The target is Peptidase M23, with the sequence: MSAHFLRKTVAAGAALAAVATGLVATAGTAGATETIDNTCPRLYFCLYYNSNRAGAIATFFNRDANFADDYFAGSGAGRGQVVKNNAASAQNNQTGLEAWVWFNSNFGGAHDVVLRSNWRNLTATYNENASFDWHS

The starting minibinder has the sequence: SEEEEERLLEELREIEGRSFEEQRRYFSENYDELMERFEDILRQIWEVFKQMYDIEMDFYEFLGRIMENERMMRLFFEYILARIEFELRRRRRQ

Structure prediction before any mutation:
Amino acid sequence: MSAHFLRKTVAAGAALAAVATGLVATAGTAGATETIDNTCPRLYFCLYYNSNRAGAIATFFNRDANFADDYFAGSGAGRGQVVKNNAASAQNNQTGLEAWVWFNSNFGGAHDVVLRSNWRNLTATYNENASFDWHS
Amino acid sequence: SEEEEERLLEELREIEGRSFEEQRRYFSENYDELMERFEDILRQIWEVFKQMYDIEMDFYEFLGRIMENERMMRLFFEYILARIEFELRRRRRQ
Repeated sequence: MSAHFLRKTVAAGAALAAVATGLVATAGTAGATETIDNTCPRLYFCLYYNSNRAGAIATFFNRDANFADDYFAGSGAGRGQVVKNNAASAQNNQTGLEAWVWFNSNFGGAHDVVLRSNWRNLTATYNENASFDWHS
Repeated sequence: SEEEEERLLEELREIEGRSFEEQRRYFSENYDELMERFEDILRQIWEVFKQMYDIEMDFYEFLGRIMENERMMRLFFEYILARIEFELRRRRRQ
């Protein structure tokens, strides 16, 4: 079994680590008890560590030329890991633009298109993703 | 302050559904505060609009265009609300 597979399957343990002990009471609107909400915000683009929008989330409002300094947040598998070459699925909550996920930094190489108001599992860029930009 | 932020958020929620003339008036009357507090957010929205309309426009041209275009003004308020709601929720988790 590859190291990537093992990393992808460790989610349950980390999620139970009481990270959600929440020093701040969940006065927010997202999920009553969860301070770590993996919901993609309105009008944002989001990447997920695992397929099917599972695992930790990374959120983006503007294009990003290099995921190397971005880290998964929220809860679940992949939390705290670098986004670069490490995302399996995506959610595009932008209504006016497609999101293109690129194999290389600076919007190069193969790409996956994530349609407006839609999500998908990444294929050409599965776990090989380095940048994203907006396309009309 | 947290009170000022909550008041602003409530105002933005209200204005999002209002008419073009009401939105234009709100923007004009609150421009200085929006620029002082949220210029970086306004510039982030400007970048999205350049992609959406496939137009090269500088930041101040963008502001002029939204003042003259009902559809752009409506979208602007959808975006600023979404961005500020997320930013304030994020701050409260820290």

All structures and effects described here are predictions from a structural model, plausible but untested by experiment.

## Step 1: Positions 16, 45 and 52

The binder takes three mutations: Glu16 to Asp, Ile45 to Met and Met52 to Arg. Glu16, in helix 1, forms a salt bridge with target Arg42, while Ile45 and Met52, in helix 2, rest against target Phe61 and Leu97 respectively.

The variant is predicted to bind far worse, and the starting design remains the parent sequence. The binder can no longer be placed reliably on the target. A charge beside nonpolar Leu97 or a shorter reach toward Arg42 could be responsible, but the three effects cannot be separated.

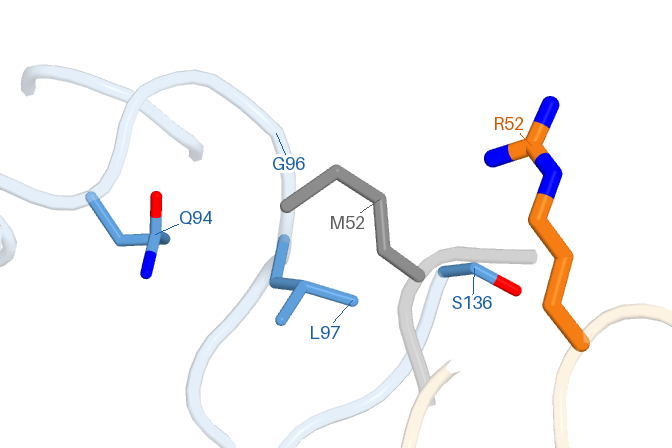
Met52 to Arg, laid onto the parent's pose near target Gln94, Gly96, Leu97 and Ser136, with the old side chain gray, the new one orange and target residues blue. Dashes in these pictures mark polar contacts in a single prediction; the text counts only contacts that most of the models share.

## Step 2: Positions 81 and 92

In binder helix 4, the mutations are Leu81 to Ala and Arg92 to Val. Leu81 only grazes target Arg42, and Arg92 has no lasting partner.

Predicted binding is essentially unchanged, and neither mutation is kept. Ala81 still grazes Arg42. As the binder resettles, its Glu85 gains a salt bridge to Arg42 and its Gln44 loses packing against target Asn62. Neither replaced side chain appears to contribute much.

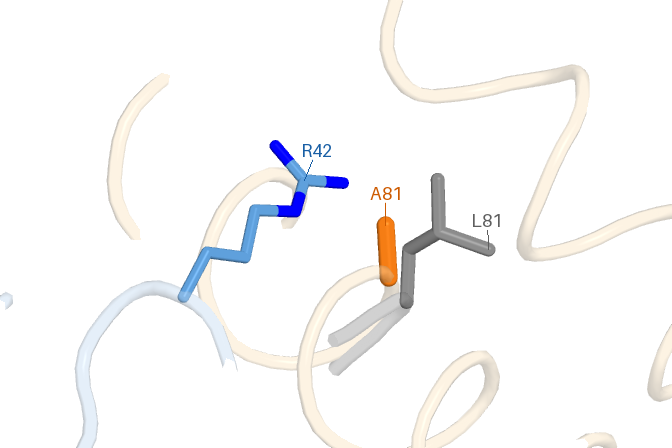
Leu81 to Ala beside target Arg42, with the parent laid onto the new pose.

## Step 3: Positions 16, 81 and 89

This step combines Glu16 to Val, Leu81 to Tyr and Arg89 to Ala. Glu16 pairs with target Arg42, Leu81 brushes the same residue, and Arg89 makes no regular contact.

The model predicts worse binding, so the parent sequence stands. Val16 and Ala89 do not engage the target, and Tyr81 meets Arg42 only lightly. The lost salt bridge is the likeliest cause, although that change is not tested alone.

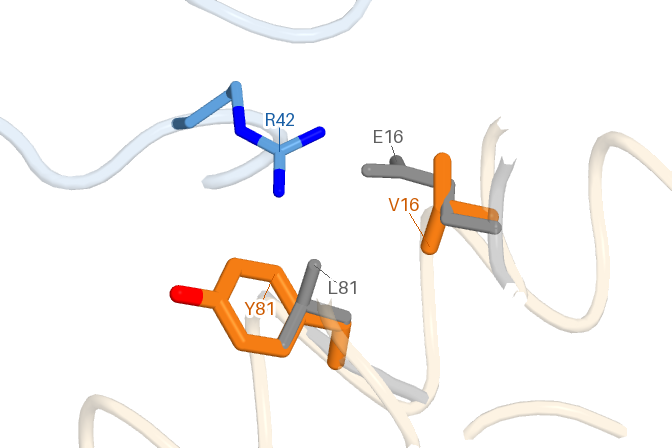
Glu16 to Val and Leu81 to Tyr, with target Arg42.

## Step 4: Position 86

The single mutation Phe86 to His alters a ring in helix 4 that lies against target Pro41 and Tyr44.

The variant is predicted to bind about equally well and is not retained. His86 preserves both contacts and adds a hydrogen bond to target Thr59. The new bond may only repay the cost of taking a more polar ring out of water.

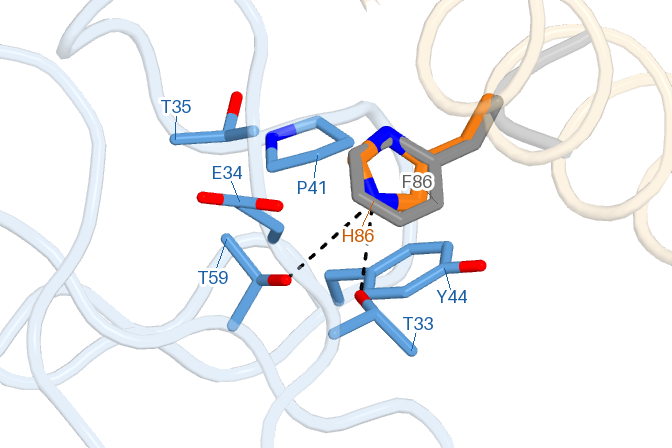
Phe86 to His among target Thr33, Glu34, Thr35, Pro41, Tyr44 and Thr59, with the parent laid onto the new pose.

## Step 5: Position 51

Gln51 to Val replaces a polar side chain in helix 2 that touches target Leu97 and Trp134.

Better binding is predicted, and this variant becomes the parent sequence. Val51 sits against target Trp134 and His135, while binder Gln44 gives up its packing with target Asn62 as the complex adjusts. A compact hydrocarbon probably suits these rings better than a flexible amide, which must shed water to approach them.

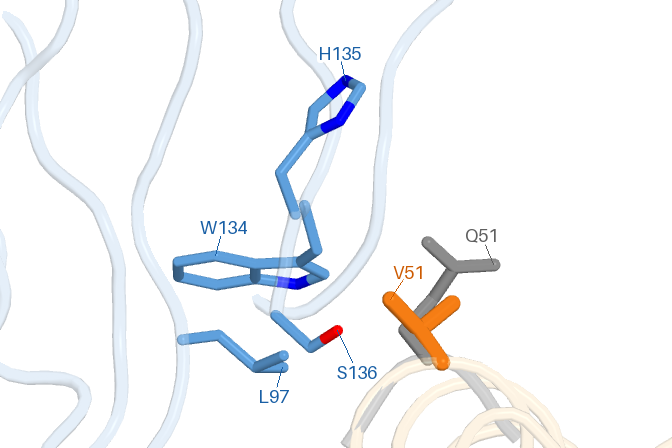
Gln51 to Val, with target Leu97, Trp134, His135 and Ser136.

## Step 6: Position 83

Arg83 to Asn shortens a helix 4 side chain that leans on target Phe61.

This variant is expected to bind worse and is set aside. Asn83 touches both Phe61 and target Tyr44, forming a hydrogen bond with the latter, but binder Tyr79 loses its packing against target Gln94. The long aliphatic stem of arginine may support a better overall fit, for which an added hydrogen bond does not compensate.

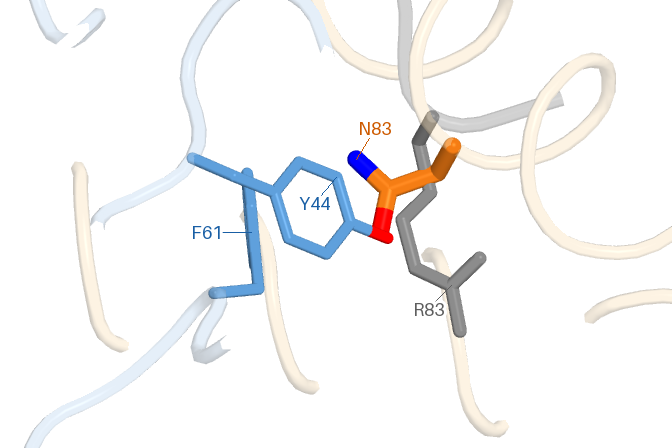
Arg83 to Asn, with target Tyr44 and Phe61.

## Step 7: Positions 44, 81 and 83

The mutations are Gln44 to Met, Leu81 to Phe and Arg83 to Leu. Gln44 and Arg83 both touch target Phe61, Gln44 also has a backbone hydrogen bond with target Asn62, and Leu81 skims target Arg42.

Computed binding stays about level, and the parent sequence is kept. The binder adopts a different pose, in which Met44 contacts Phe61 and Asn62 with the backbone bond intact, Leu83 meets target Tyr44 and Phe61, and Phe81 is disengaged. In this combination, the charge at position 83 seems dispensable.

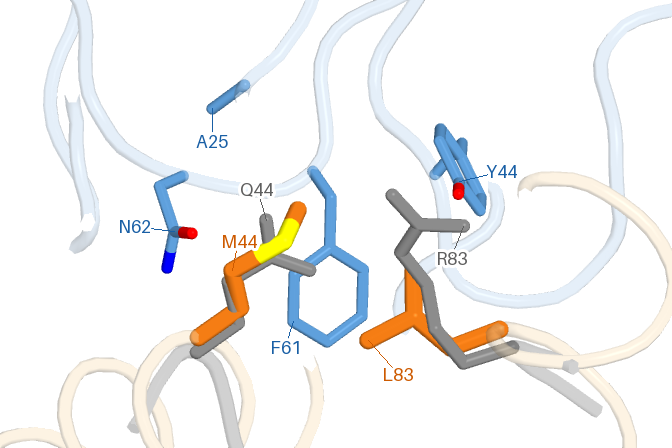
Gln44 to Met and Arg83 to Leu near target Ala25, Tyr44, Phe61 and Asn62, with the parent laid onto the new pose.

## Step 8: Positions 51 and 86

Val51 to Thr is paired with Phe86 to Arg. Val51 contacts target Trp134 and His135, and Phe86 covers target Pro41, Tyr44 and Thr59.

Predicted binding is far worse, and both mutations are discarded. Thr51 holds only Trp134, whereas Arg86 keeps all three neighbors and adds a hydrogen bond to Thr59. Both mutations bring polar groups into largely nonpolar contacts, so the cost of removing water is a plausible explanation, at either site or both.

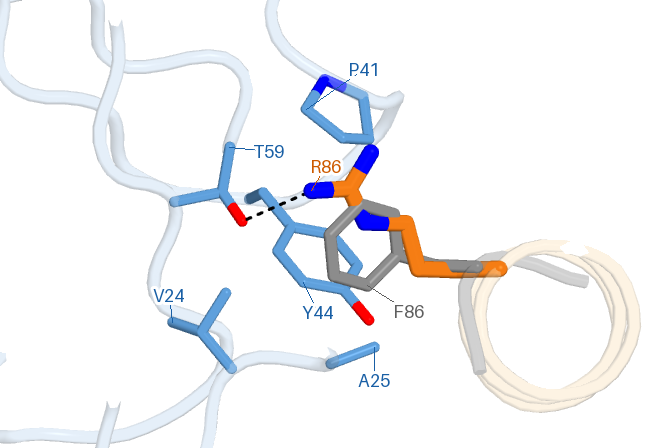
Phe86 to Arg, with target Val24, Ala25, Pro41, Tyr44 and Thr59.

## Step 9: Positions 83 and 93

Arg83 to Trp and Arg93 to Trp replace helix 4 residues that touch target Phe61 and Ile36 respectively.

The prediction shows no appreciable change in binding, and the parent sequence continues. Trp83 contacts target Leu23 and Phe61, and Trp93 meets target Thr35. Binder Leu8 now reaches target Leu16 and Val19, and binder Asn30 also reaches Leu16. These gains may be offset by lost packing between binder Val48 and Phe61, and between binder Tyr79 and target Gln94.

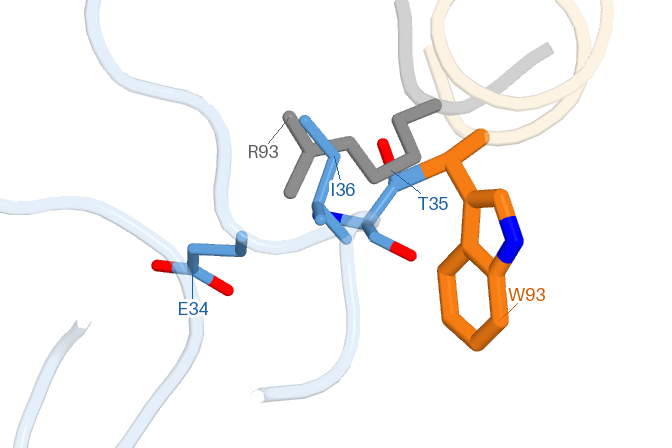
Arg93 to Trp near target Glu34, Thr35 and Ile36, with the parent laid onto the new pose.

## Step 10: Positions 89 and 93

Near the binder's C-terminus, Arg89 to Lys accompanies Arg93 to Ser. Arg89 has no consistent partner, while Arg93 lies against target Ile36.

The pair is predicted to bind better and enters the parent sequence. The binder moves somewhat, and neither new residue stays in touch with the target. The contacts do not explain the gain, nor can it be assigned to one mutation.

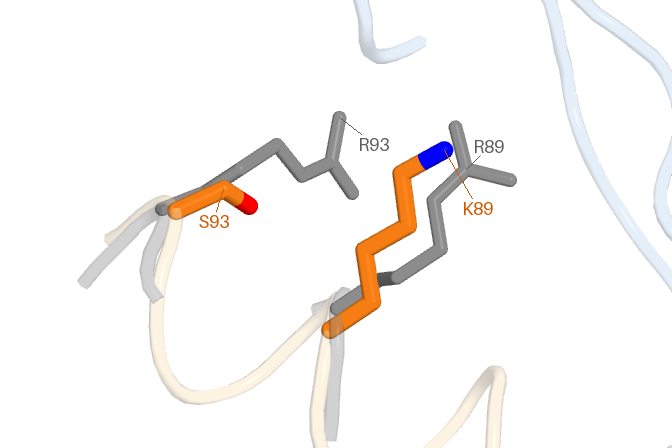
Arg93 to Ser and Arg89 to Lys, with the parent laid onto the new pose and no target residue close enough to draw.

## Step 11: Position 58

Asp58 to Glu adds a methylene group to a binder loop residue that has no stable contact with the target.

Binding is predicted to worsen, so Asp58 stays. Glu58 is likewise unengaged, but binder Glu4 now reaches target Ala18, and binder Leu8 reaches target Leu16 and Val19. Meanwhile, binder Gln44 loses its backbone hydrogen bond to target Asn62, and binder Tyr79 its packing with target Phe61 and Gln94. The loop may act indirectly, by influencing how the helices sit.

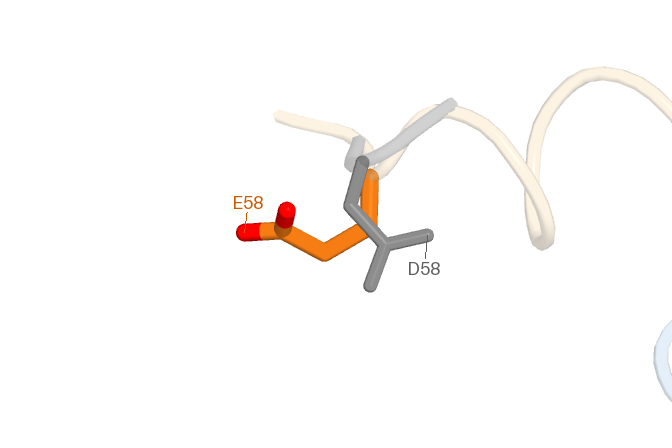
Asp58 to Glu, with the parent laid onto the new pose and no target residue within drawing range.

## Step 12: Position 54

Asp54 to Gly removes the side chain of another binder loop residue without a regular partner on the target.

Modelled binding is much the same, and the mutation is not adopted at this step. Gly54 makes no lasting contact either, which suggests that the carboxylate contributes little to recognition.

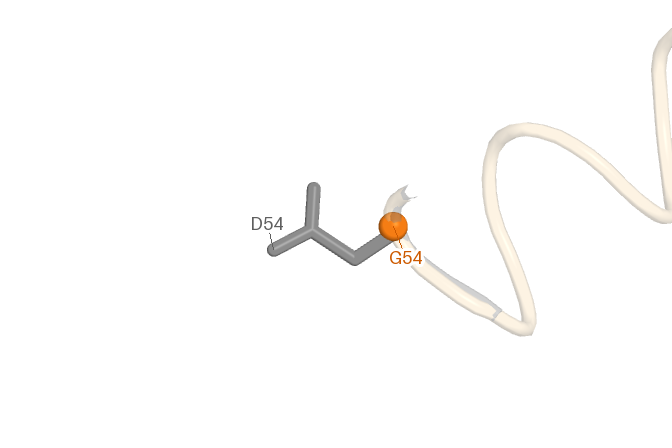
Asp54 to Gly, with the parent laid onto the new pose and no target residue near enough to show.

## Step 13: Positions 16, 51 and 86

Here the mutations are Glu16 to Met, Val51 to Leu and Phe86 to Pro. In the parent sequence, Glu16 pairs with target Arg42, Val51 touches target Leu97, Trp134 and His135, and Phe86 covers target Pro41, Tyr44 and Thr59.

The combination is predicted to bind worse and is dropped. Met16 loses the salt bridge, Leu51 retains only Leu97, and Pro86 no longer reaches Thr59. Proline also lacks the backbone NH that a helix uses for hydrogen bonding. Any of these changes could contribute.

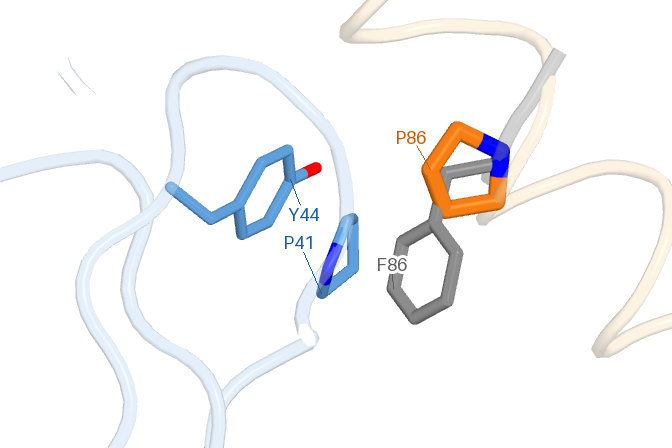
Phe86 to Pro beside target Pro41 and Tyr44, with the parent laid onto the new pose.

## Step 14: Positions 48 and 86

Val48 to Ile is combined with Phe86 to His. Val48 rests on target Phe61, and Phe86 on target Pro41, Tyr44 and Thr59.

Expected binding is comparable, leaving the parent sequence in place. Ile48 extends its contact to target Asn62, and His86 keeps the ring's neighbors while again forming a hydrogen bond with Thr59. Binder Arg83, however, loses contact with Tyr44. As in step 4, histidine seems an adequate substitute with no clear advantage.

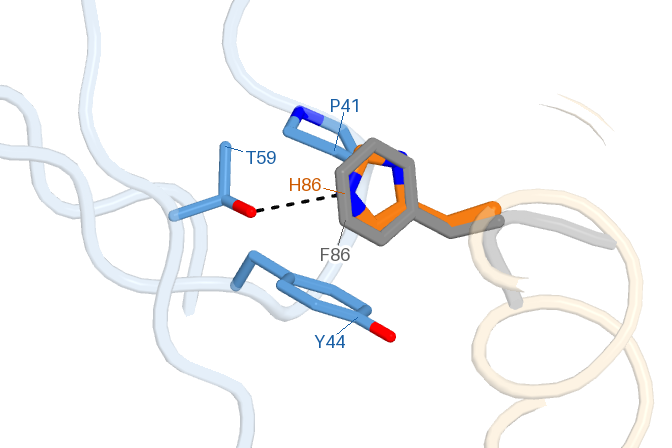
Phe86 to His near target Pro41, Tyr44 and Thr59, with the parent laid onto the new pose.

## Step 15: Positions 28, 54 and 79

This step brings together Ser28 to Leu, Asp54 to Gly and Tyr79 to His. Only Tyr79, in helix 4, consistently engages the target, touching its Leu43, Phe61 and Gln94 and forming a hydrogen bond with the last.

The model predicts better binding, and all three mutations pass into the parent sequence. His79 keeps Leu43, Phe61 and the hydrogen bond, though not the packing against Gln94. Leu28 and Gly54 remain unengaged. The smaller ring may fit more comfortably, but its effect is not isolated; Gly54 alone makes little difference in step 12.

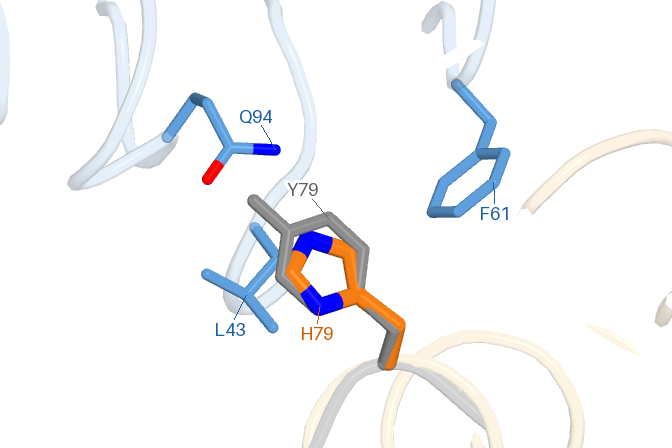
Tyr79 to His among target Leu43, Phe61 and Gln94, with the parent laid onto the new pose.

## Step 16: Position 60

Tyr60 to Asp replaces a ring in binder helix 3 that lies against target Arg7.

Predicted binding hardly moves, and Tyr60 is retained. Asp60 loses the contact and forms no salt bridge with Arg7, despite its complementary charge. This contact therefore appears to be of minor importance.

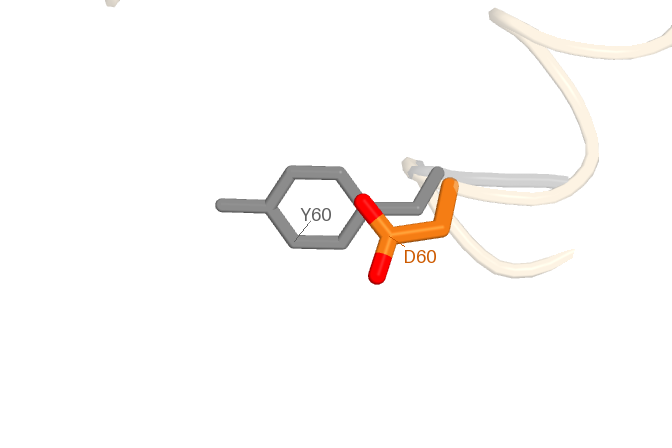
Tyr60 to Asp, with the parent laid onto the new pose and no target residue close enough to include.

## Step 17: Positions 4, 8 and 82

The binder receives Glu4 to Asp, Leu8 to Gln and Ala82 to Leu. Glu4 and Leu8, in helix 1, have no persistent partners, whereas Ala82, in helix 4, sits against target Arg42 and Leu43.

Far worse binding is predicted, and the variant is rejected. No dependable arrangement of the complex emerges. Leucine may be too bulky for the space that alanine occupies, although the helix 1 mutations could also disturb the binder's fold.

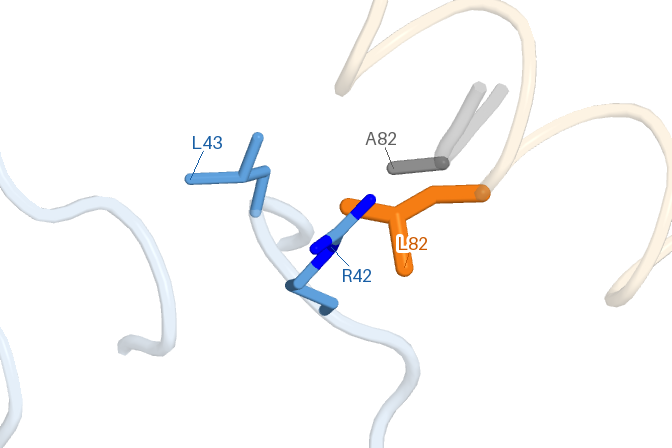
Ala82 to Leu, laid onto the parent's pose beside target Arg42 and Leu43.

## What the predictions favor

The best design is the one from step 15, carrying Ser28 to Leu, Gln51 to Val, Asp54 to Gly, Tyr79 to His, Arg89 to Lys and Arg93 to Ser. It is predicted to bind far better than the starting design, and its interface is modelled with confidence.

Its sequence is: SEEEEERLLEELREIEGRSFEEQRRYFLENYDELMERFEDILRQIWEVFKVMYGIEMDFYEFLGRIMENERMMRLFFEHILARIEFELKRRRSQ

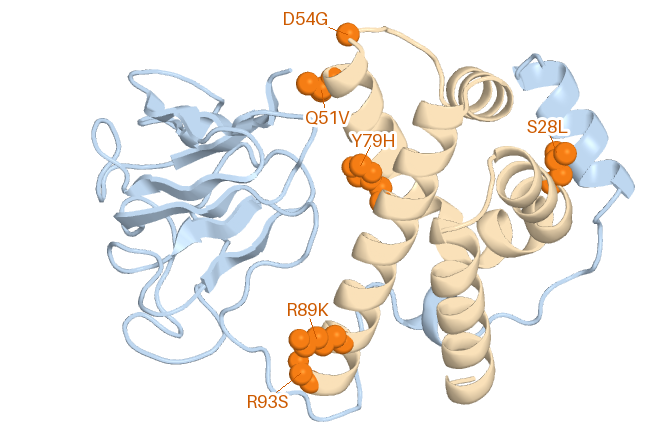
The whole final complex, with the target pale blue, the binder pale orange and the side chains that differ from the start as orange spheres.

The predictions favor a largely nonpolar face, formed by binder helices 2 and 4, around target Phe61. Binder Gln44, Ile45, Val48, His79 and Arg83 all touch this ring. Nearby, binder Met52 covers target Leu97, and position 51 favors a compact hydrophobic residue against target Leu97, Trp134 and His135. Valine there is the only mutation shown to improve predicted binding by itself.

Along helix 4, the favored pattern is a ring at 79 that can form a hydrogen bond with target Gln94, probably a small residue at 82, a side chain with substantial nonpolar surface at 83, and Phe or His at 86 against target Pro41 and Tyr44. Binder Glu16 appears worth keeping for its salt bridge to target Arg42, as does the backbone hydrogen bond between binder position 44 and target Asn62.

The predictions disfavor Asn at binder position 83 and Glu at 58. With less certainty, because the mutations come in groups, they also disfavor replacing Glu16, a charge at 52, bulk at 82, and Arg or Pro at 86. Extra hydrogen bonds or outlying contacts do not reliably improve predicted binding, particularly when existing contacts with target Phe61 and Gln94 are given up in exchange.